# Exploring a minibinder's interface with a PilZ domain protein

The target is a PilZ domain-containing protein. Its binding site spans several strands and their neighboring loops, mixing hydrophobic side chains with polar and acidic groups.

Target sequence: MPLNMDQDTKTNGSREHAFEKFSIDRPGKIIFVGHHLSTKTSFRCLIRSISLHGAELEVSPHLPVPNNFFLEILGIHDDIGCTVIRREEEKVTVGFNMLIDAEFLHHVIRLNFETSH

Starting design, a helical minibinder of 70 residues: SDEEKIEEIENAIRLFEYMKKKPGKKKEYVYQSFKNMYDKLYEKFGKSGDKKVQELLEKFKRKLEEYISQ

Co-folded model of the target and the binder:
Amino acid sequence: MPLNMDQDTKTNGSREHAFEKFSIDRPGKIIFVGHHLSTKTSFRCLIRSISLHGAELEVSPHLPVPNNFFLEILGIHDDIGCTVIRREEEKVTVGFNMLIDAEFLHHVIRLNFETSH
Amino acid sequence: SDEEKIEEIENAIRLFEYMKKKPGKKKEYVYQSFKNMYDKLYEKFGKSGDKKVQELLEKFKRKLEEYISQ
Repeated sequence: MPLNMDQDTKTNGSREHAFEKFSIDRPGKIIFVGHHLSTKTSFRCLIRSISLHGAELEVSPHLPVPNNFFLEILGIHDDIGCTVIRREEEKVTVGFNMLIDAEFLHHVIRLNFETSH
Repeated sequence: SDEEKIEEIENAIRLFEYMKKKPGKKKEYVYQSFKNMYDKLYEKFGKSGDKKVQELLEKFKRKLEEYISQ
């Protein structure tokens, strides 16, 4: 179990609940393909929380984030398919198109802890 | 608006076309990710009266079916 997971101190801290969120501070990219010229486009973001089901991202509020995109997390090769649930200024809340597995989530959390070293 | 719905579906189709050609991605992962995306789009827009919206949803569905059947 990762040492710096915010949710570890709750009654269900070691369990994989649908709504358990872990606070992190990891750079990422929002990746999509524009309709004109079919050009790959990416916007930088900061992943502020992550769970098996989704994430909360911070993105410059002037950037036109599409409703459907892939999320790239710094240091991790795999992309995660995302759908926007809501947008509140800089905050973009997304649901993952597929649940991520617990081992992947654990890996993301460990990377975040290691880079704060 | 109907134009916004059209754009959202078109963006999803373009992203699918890009991702299915990206090397190193497993076919089953790509399929399931976009099948889930299609299901959410259908839930939101499947009852739209707009002809183009319906055409794009059917197009996306066919592309997904073709992809998995190969």

All structures and binding outcomes here are computed, not measured. Each trial modifies the current lead, the best design so far. Target residues are labelled as such; all others belong to the binder.

## 1. Positions 29 and 40

In helix 2, Y29 rests against target M98, and K40 against target T83. Does combining Y to F at position 29 with K to R at position 40 weaken binding?

Prediction: Yes, it does. The variant has no reliable modelled pose, and this trial cannot separate the two substitutions.

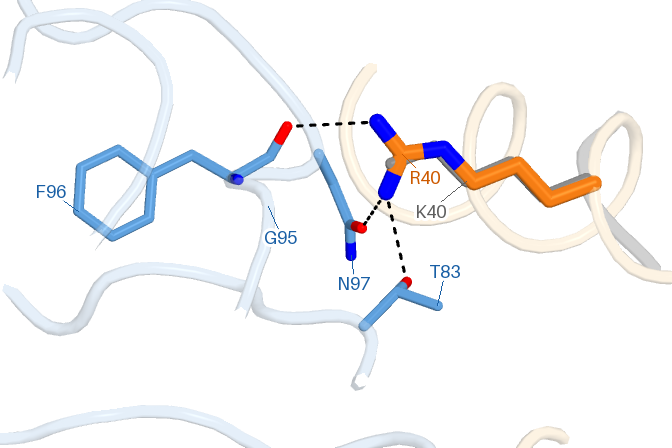
K to R at position 40 near target T83 and N97, with the old side chain gray, the new one orange and target residues blue. In every panel, a dashed line is a polar contact in that particular model; the text follows the consensus of the predictions, so the two can differ.

## 2. Position 14

R14, in helix 1, hydrogen-bonds to the backbone of target V33 and lies along target V33, G34 and H35. Imagine R to H at position 14: how would affinity compare?

Prediction: Lower than the current lead's. The binder's placement becomes uncertain; histidine may be too short to reach that backbone.

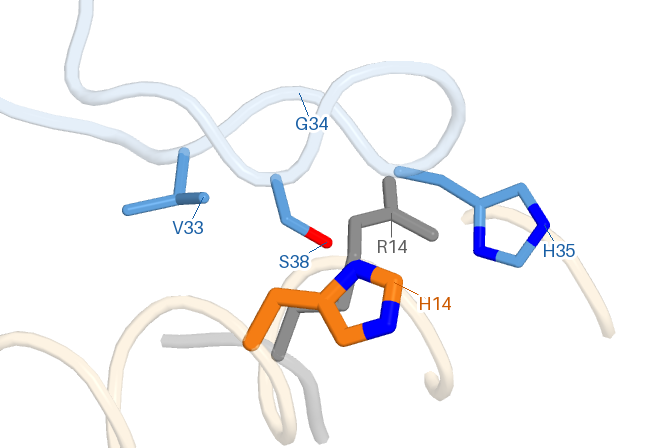
R to H at position 14, with target V33, G34 and H35.

## 3. Position 19

M19, in helix 1, touches target F70. How does M to L at position 19 change affinity?

Prediction: It probably lowers it. No clear binding arrangement emerges. Leucine is still hydrophobic, so the trouble may be its branching or shorter reach.

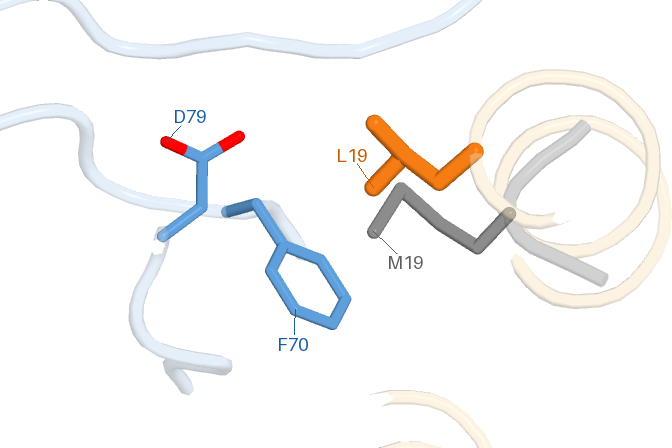
M to L at position 19, with target F70 and D79.

## 4. Position 22

The loop residue K22 forms a salt bridge with target D79. Is K to R at position 22 worth making?

Prediction: Not for binding; little change is expected. Arginine keeps the bridge, suggesting that either positive group serves. The current lead retains K22.

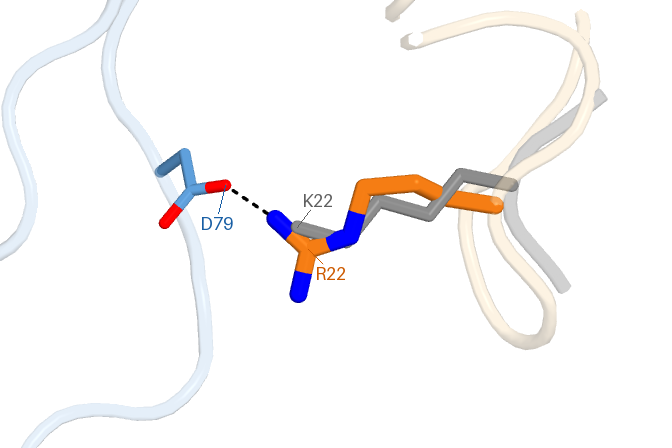
K to R at position 22, with target D79.

## 5. Position 36

N36, in helix 2, sits against target N97 and hydrogen-bonds to its backbone. Is binding worse with N to W at position 36?

Prediction: Yes, worse. The variant cannot be placed reliably. A bulky ring probably struggles to reproduce the small amide's bond.

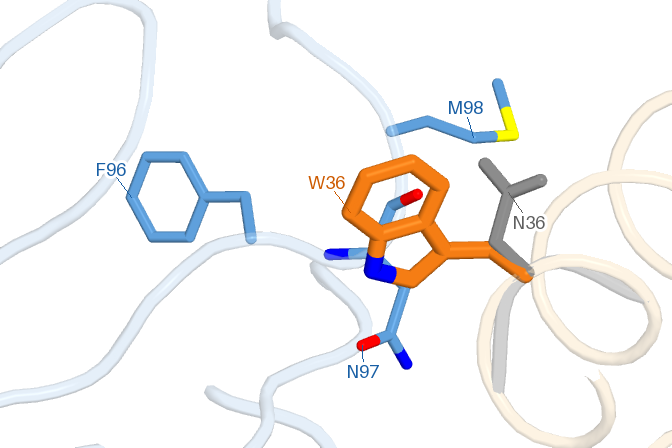
N to W at position 36, overlaid on the earlier pose, with target F96, N97 and M98.

## 6. Positions 8 and 19

In helix 1, E8 hydrogen-bonds to target N67 and N68, while M19 meets target F70. How would affinity compare with E to S at position 8 and M to V at position 19?

Prediction: Much lower, with no dependable pose. Both side chains shorten and may miss their partners, but neither substitution can be blamed individually.

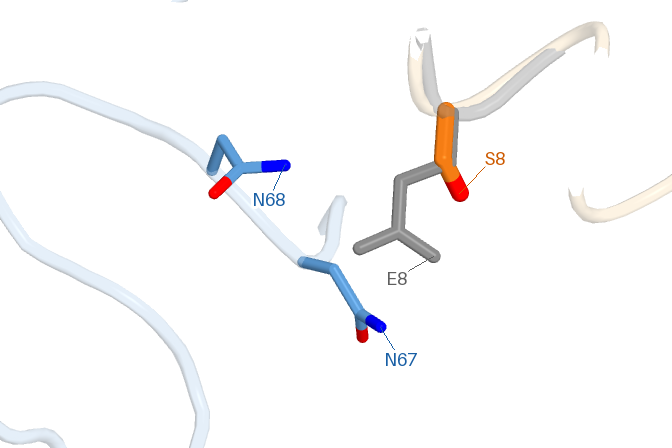
E to S at position 8, overlaid on the earlier pose, with target N67 and N68.

## 7. Position 15

L15, in helix 1, nestles against target F69 and F70. What does L to S at position 15 do to affinity?

Prediction: It probably reduces it. The new contacts are unresolved, but small, polar serine seems a poor partner for this aromatic patch.

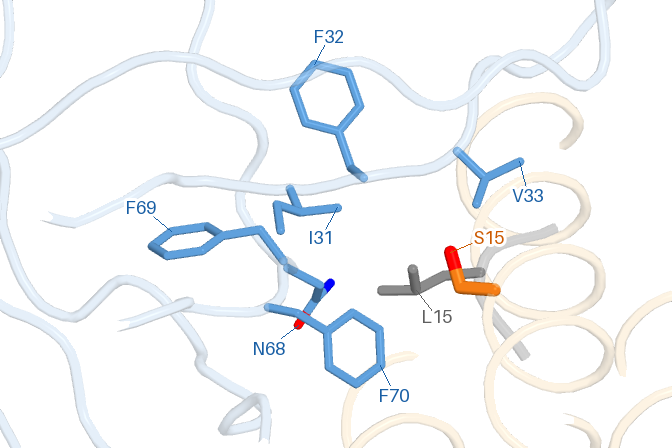
L to S at position 15, with target F32, F69 and F70.

## 8. Position 29

Y29 leans on target M98. Is Y to L at position 29 worthwhile?

Prediction: Probably not; binding is expected to fall. The complex is poorly defined. Leucine lacks both the ring and the hydroxyl, and either loss could matter.

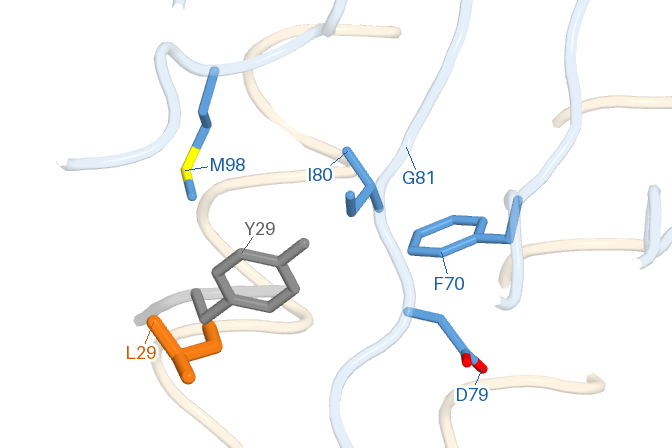
Y to L at position 29, with target F70, D79 and M98.

## 9. Positions 36 and 37

N36 bonds to the backbone of target N97, and its neighbor M37 touches target N68. Does N to Q at position 36 with M to H at position 37 make binding worse?

Prediction: Yes, far worse, and no trustworthy pose remains. The longer amide might misalign a bond, or histidine might fit poorly; their effects are entangled.

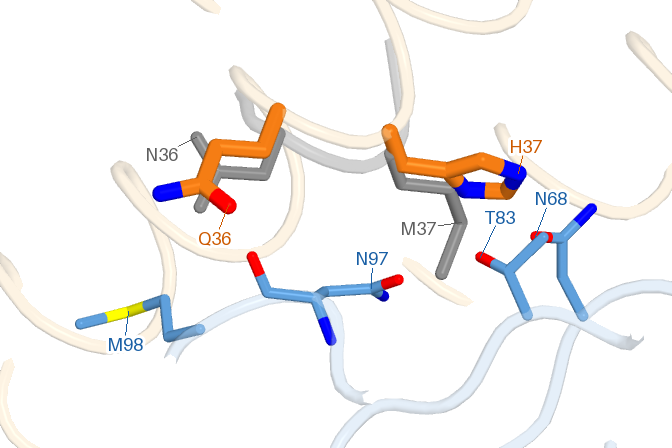
N to Q at position 36 and M to H at position 37, with target N68 and N97.

## 10. Position 18

Y18, in helix 1, lies against target V33 and target K40. Suppose the only difference is Y to F at position 18: how does affinity compare?

Prediction: It is lower. F18 keeps both contacts, but R14 loses its backbone bond to target V33 while gaining contact with target L37. The hydroxyl may help position this edge of the interface.

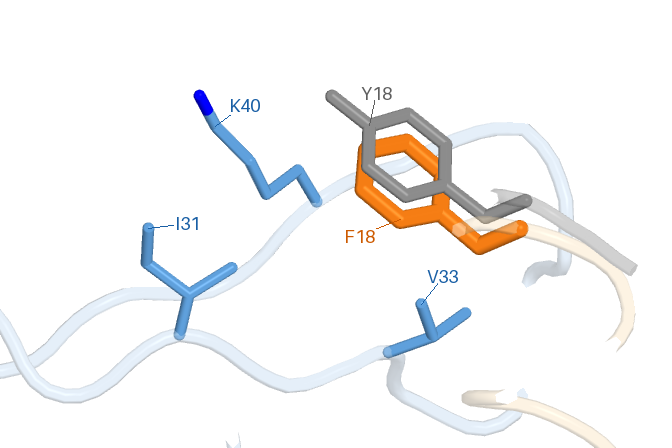
Y to F at position 18, with the target's I31, V33 and K40.

## 11. Position 29

Y29 contacts target M98. How does Y to F at position 29, on its own, affect affinity?

Prediction: It probably lowers it. With leucine and phenylalanine both falling short, the hydroxyl appears useful, though without a reliable pose the contacts cannot say why.

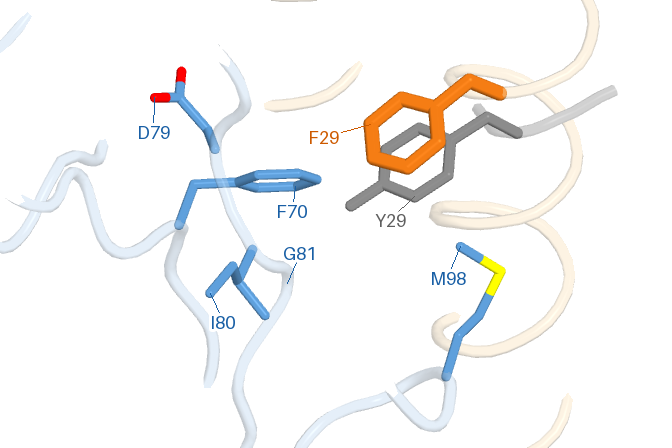
Y to F at position 29, with target F70, D79 and M98.

## 12. Position 33

S33, in helix 2, only grazes target F70, G81, N97 and M98. Is S to E at position 33 worth a try?

Prediction: Probably, yes; a gain in binding is expected. E33 contacts target F70 and M98 and hydrogen-bonds to target N97 and the backbone of target G81. Its length likely brings hydrogen-bond acceptors within reach.

Elsewhere, L15 picks up target F32, and binder K40 bonds to target N97. This variant becomes the current lead.

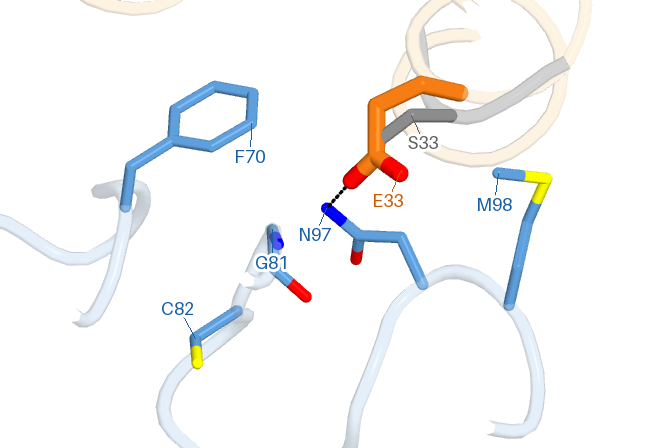
S to E at position 33, with target F70, G81, N97 and M98.

## 13. Position 19

M19 still rests on target F70. Does R in its place, M to R at position 19, weaken binding?

Prediction: No, it improves it. R19 keeps that contact and adds a salt bridge to target D79. Its flexible stem plausibly stands in for methionine while its tip supplies charge.

Y18 gains contact with target F70 as E33 loses it, and K25 pairs with target D78. R19 is carried forward.

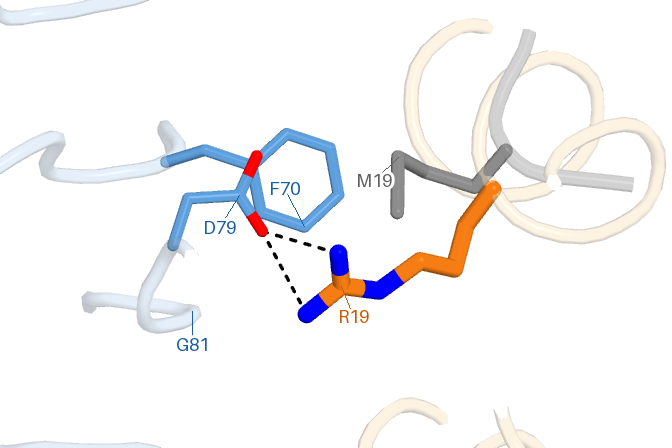
M to R at position 19, with target F70 and D79.

## 14. Position 34

F34, in helix 2, also meets target F70. Picture F to W at position 34: how would affinity compare?

Prediction: Much lower. W34 still touches target F70, and K25 gains packing against target D78, but R14 loses target G34 and E33 loses target M98. The larger ring may nudge the helices out of position.

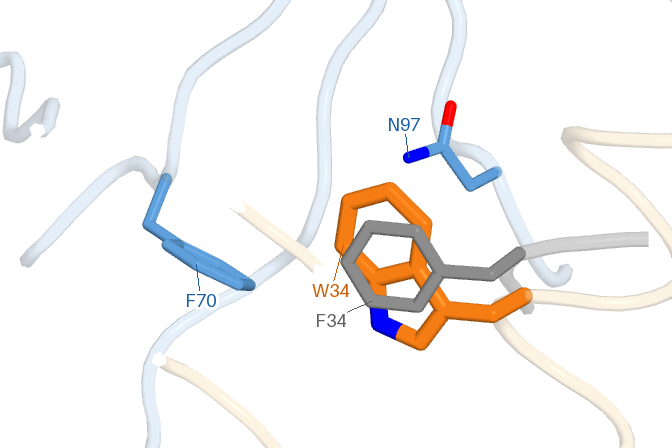
F to W at position 34, with target F70 and N97.

## 15. Position 33

E33 bonds to the backbone of target G81 and touches target M98. How does E to Y at position 33 change affinity?

Prediction: It probably lowers it sharply. Y33 contacts target F70, G81, N97 and M98 and hydrogen-bonds to target N97, but the backbone bond disappears and Y18 loses target F70. Extra packing apparently cannot compensate.

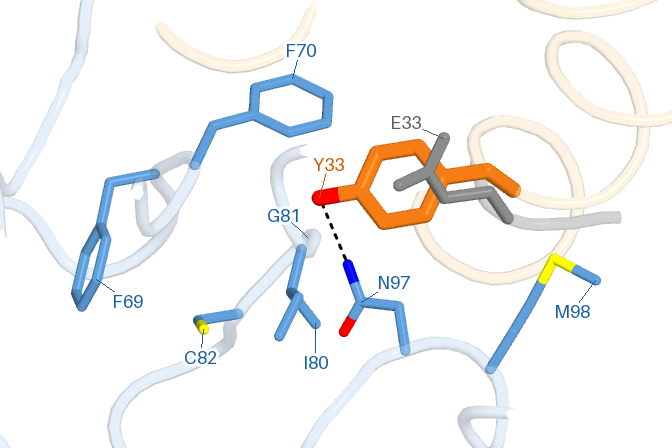
E to Y at position 33, with target F70, G81, N97 and M98.

## 16. Position 8

In the current lead, E8 touches and hydrogen-bonds to target N67. Is E to L at position 8 worth making?

Prediction: Probably not; binding is expected to fall steeply. L8 still touches target N67, but its side chain cannot hydrogen-bond, and R14 loses its hold on target V33. This loop seems to need a polar partner.

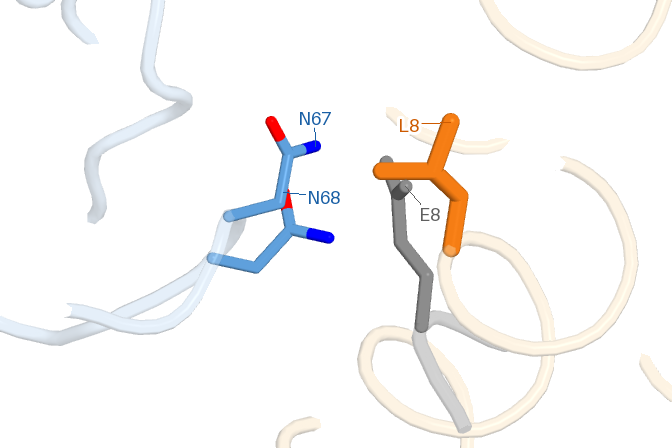
E to L at position 8, with target N67 and N68.

## 17. Positions 8 and 64

E8 bonds to target N67, while L64, in helix 3, has no consistent target contact. Is binding worse with E to D at position 8 and L to I at position 64?

Prediction: No, it is better, and both substitutions are kept. D8 preserves the bond, I64 makes no lasting contact, and K25 loses its bridge to target D78. These contacts do not explain the gain, and neither substitution can take sole credit.

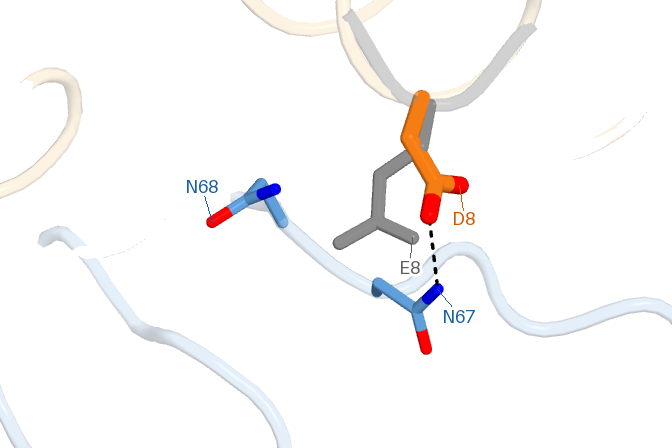
E to D at position 8, with target N67 and N68.

## 18. Position 33

E33 engages target M98 and the backbone of target G81. With only E to Q at position 33, how would affinity compare?

Prediction: Far lower. Q33 touches target F70 and M98 but loses the backbone bond. Y18 also loses target F70, although K25 regains target D78 and N36 settles against target N97. Glutamine is nearly glutamate's size, which suggests the carboxylate itself matters.

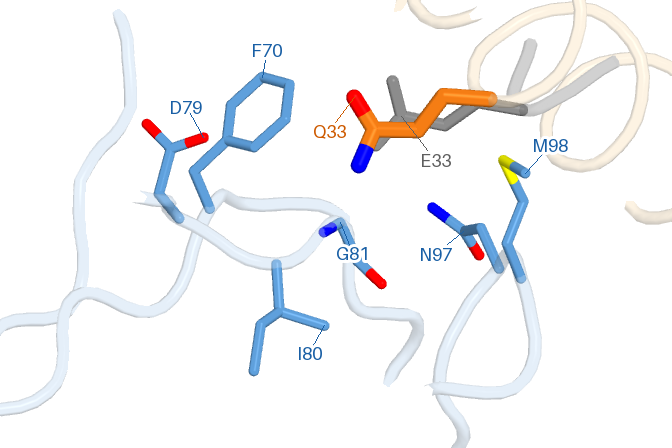
E to Q at position 33, with target F70, G81 and M98.

## What this target wants from a binder

The best design comes from trial 17 and is predicted to bind far better than the start. It carries D8, R19, E33 and I64.

Final sequence: SDEEKIEDIENAIRLFEYRKKKPGKKKEYVYQEFKNMYDKLYEKFGKSGDKKVQELLEKFKRKIEEYISQ

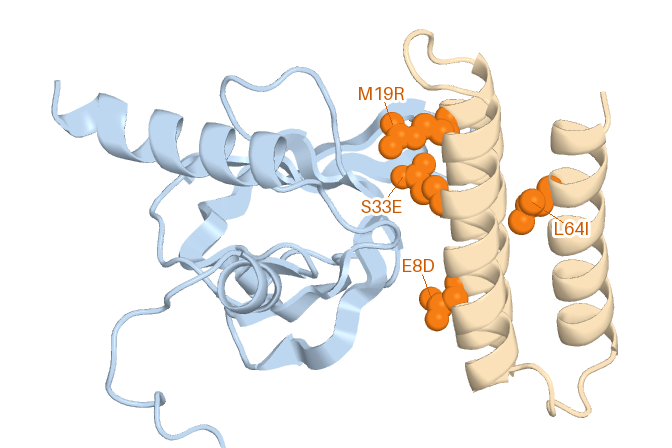
The final complex, with the target pale blue, the binder pale orange and side chains that differ from the start as orange spheres.

The predictions favor a hydrophobic center, with L15, Y18 and F34 around target F70, and Y29 against target M98. Around it, they favor polar groups with suitable reach: glutamate at position 33 for the backbone of target G81, and arginine at 19 plus either lysine or arginine at 22 for target D79. An acidic residue at 8 suits target N67, while R14 and N36 secure the backbone at target V33 and N97.

They disfavor removing the tyrosine hydroxyls at 18 and 29, shrinking L15 to serine, putting leucine at 19, or placing tryptophan at 34 or 36. Above all, they warn against giving up the hydrogen bonds at positions 8 and 33, even when the replacement still touches the target.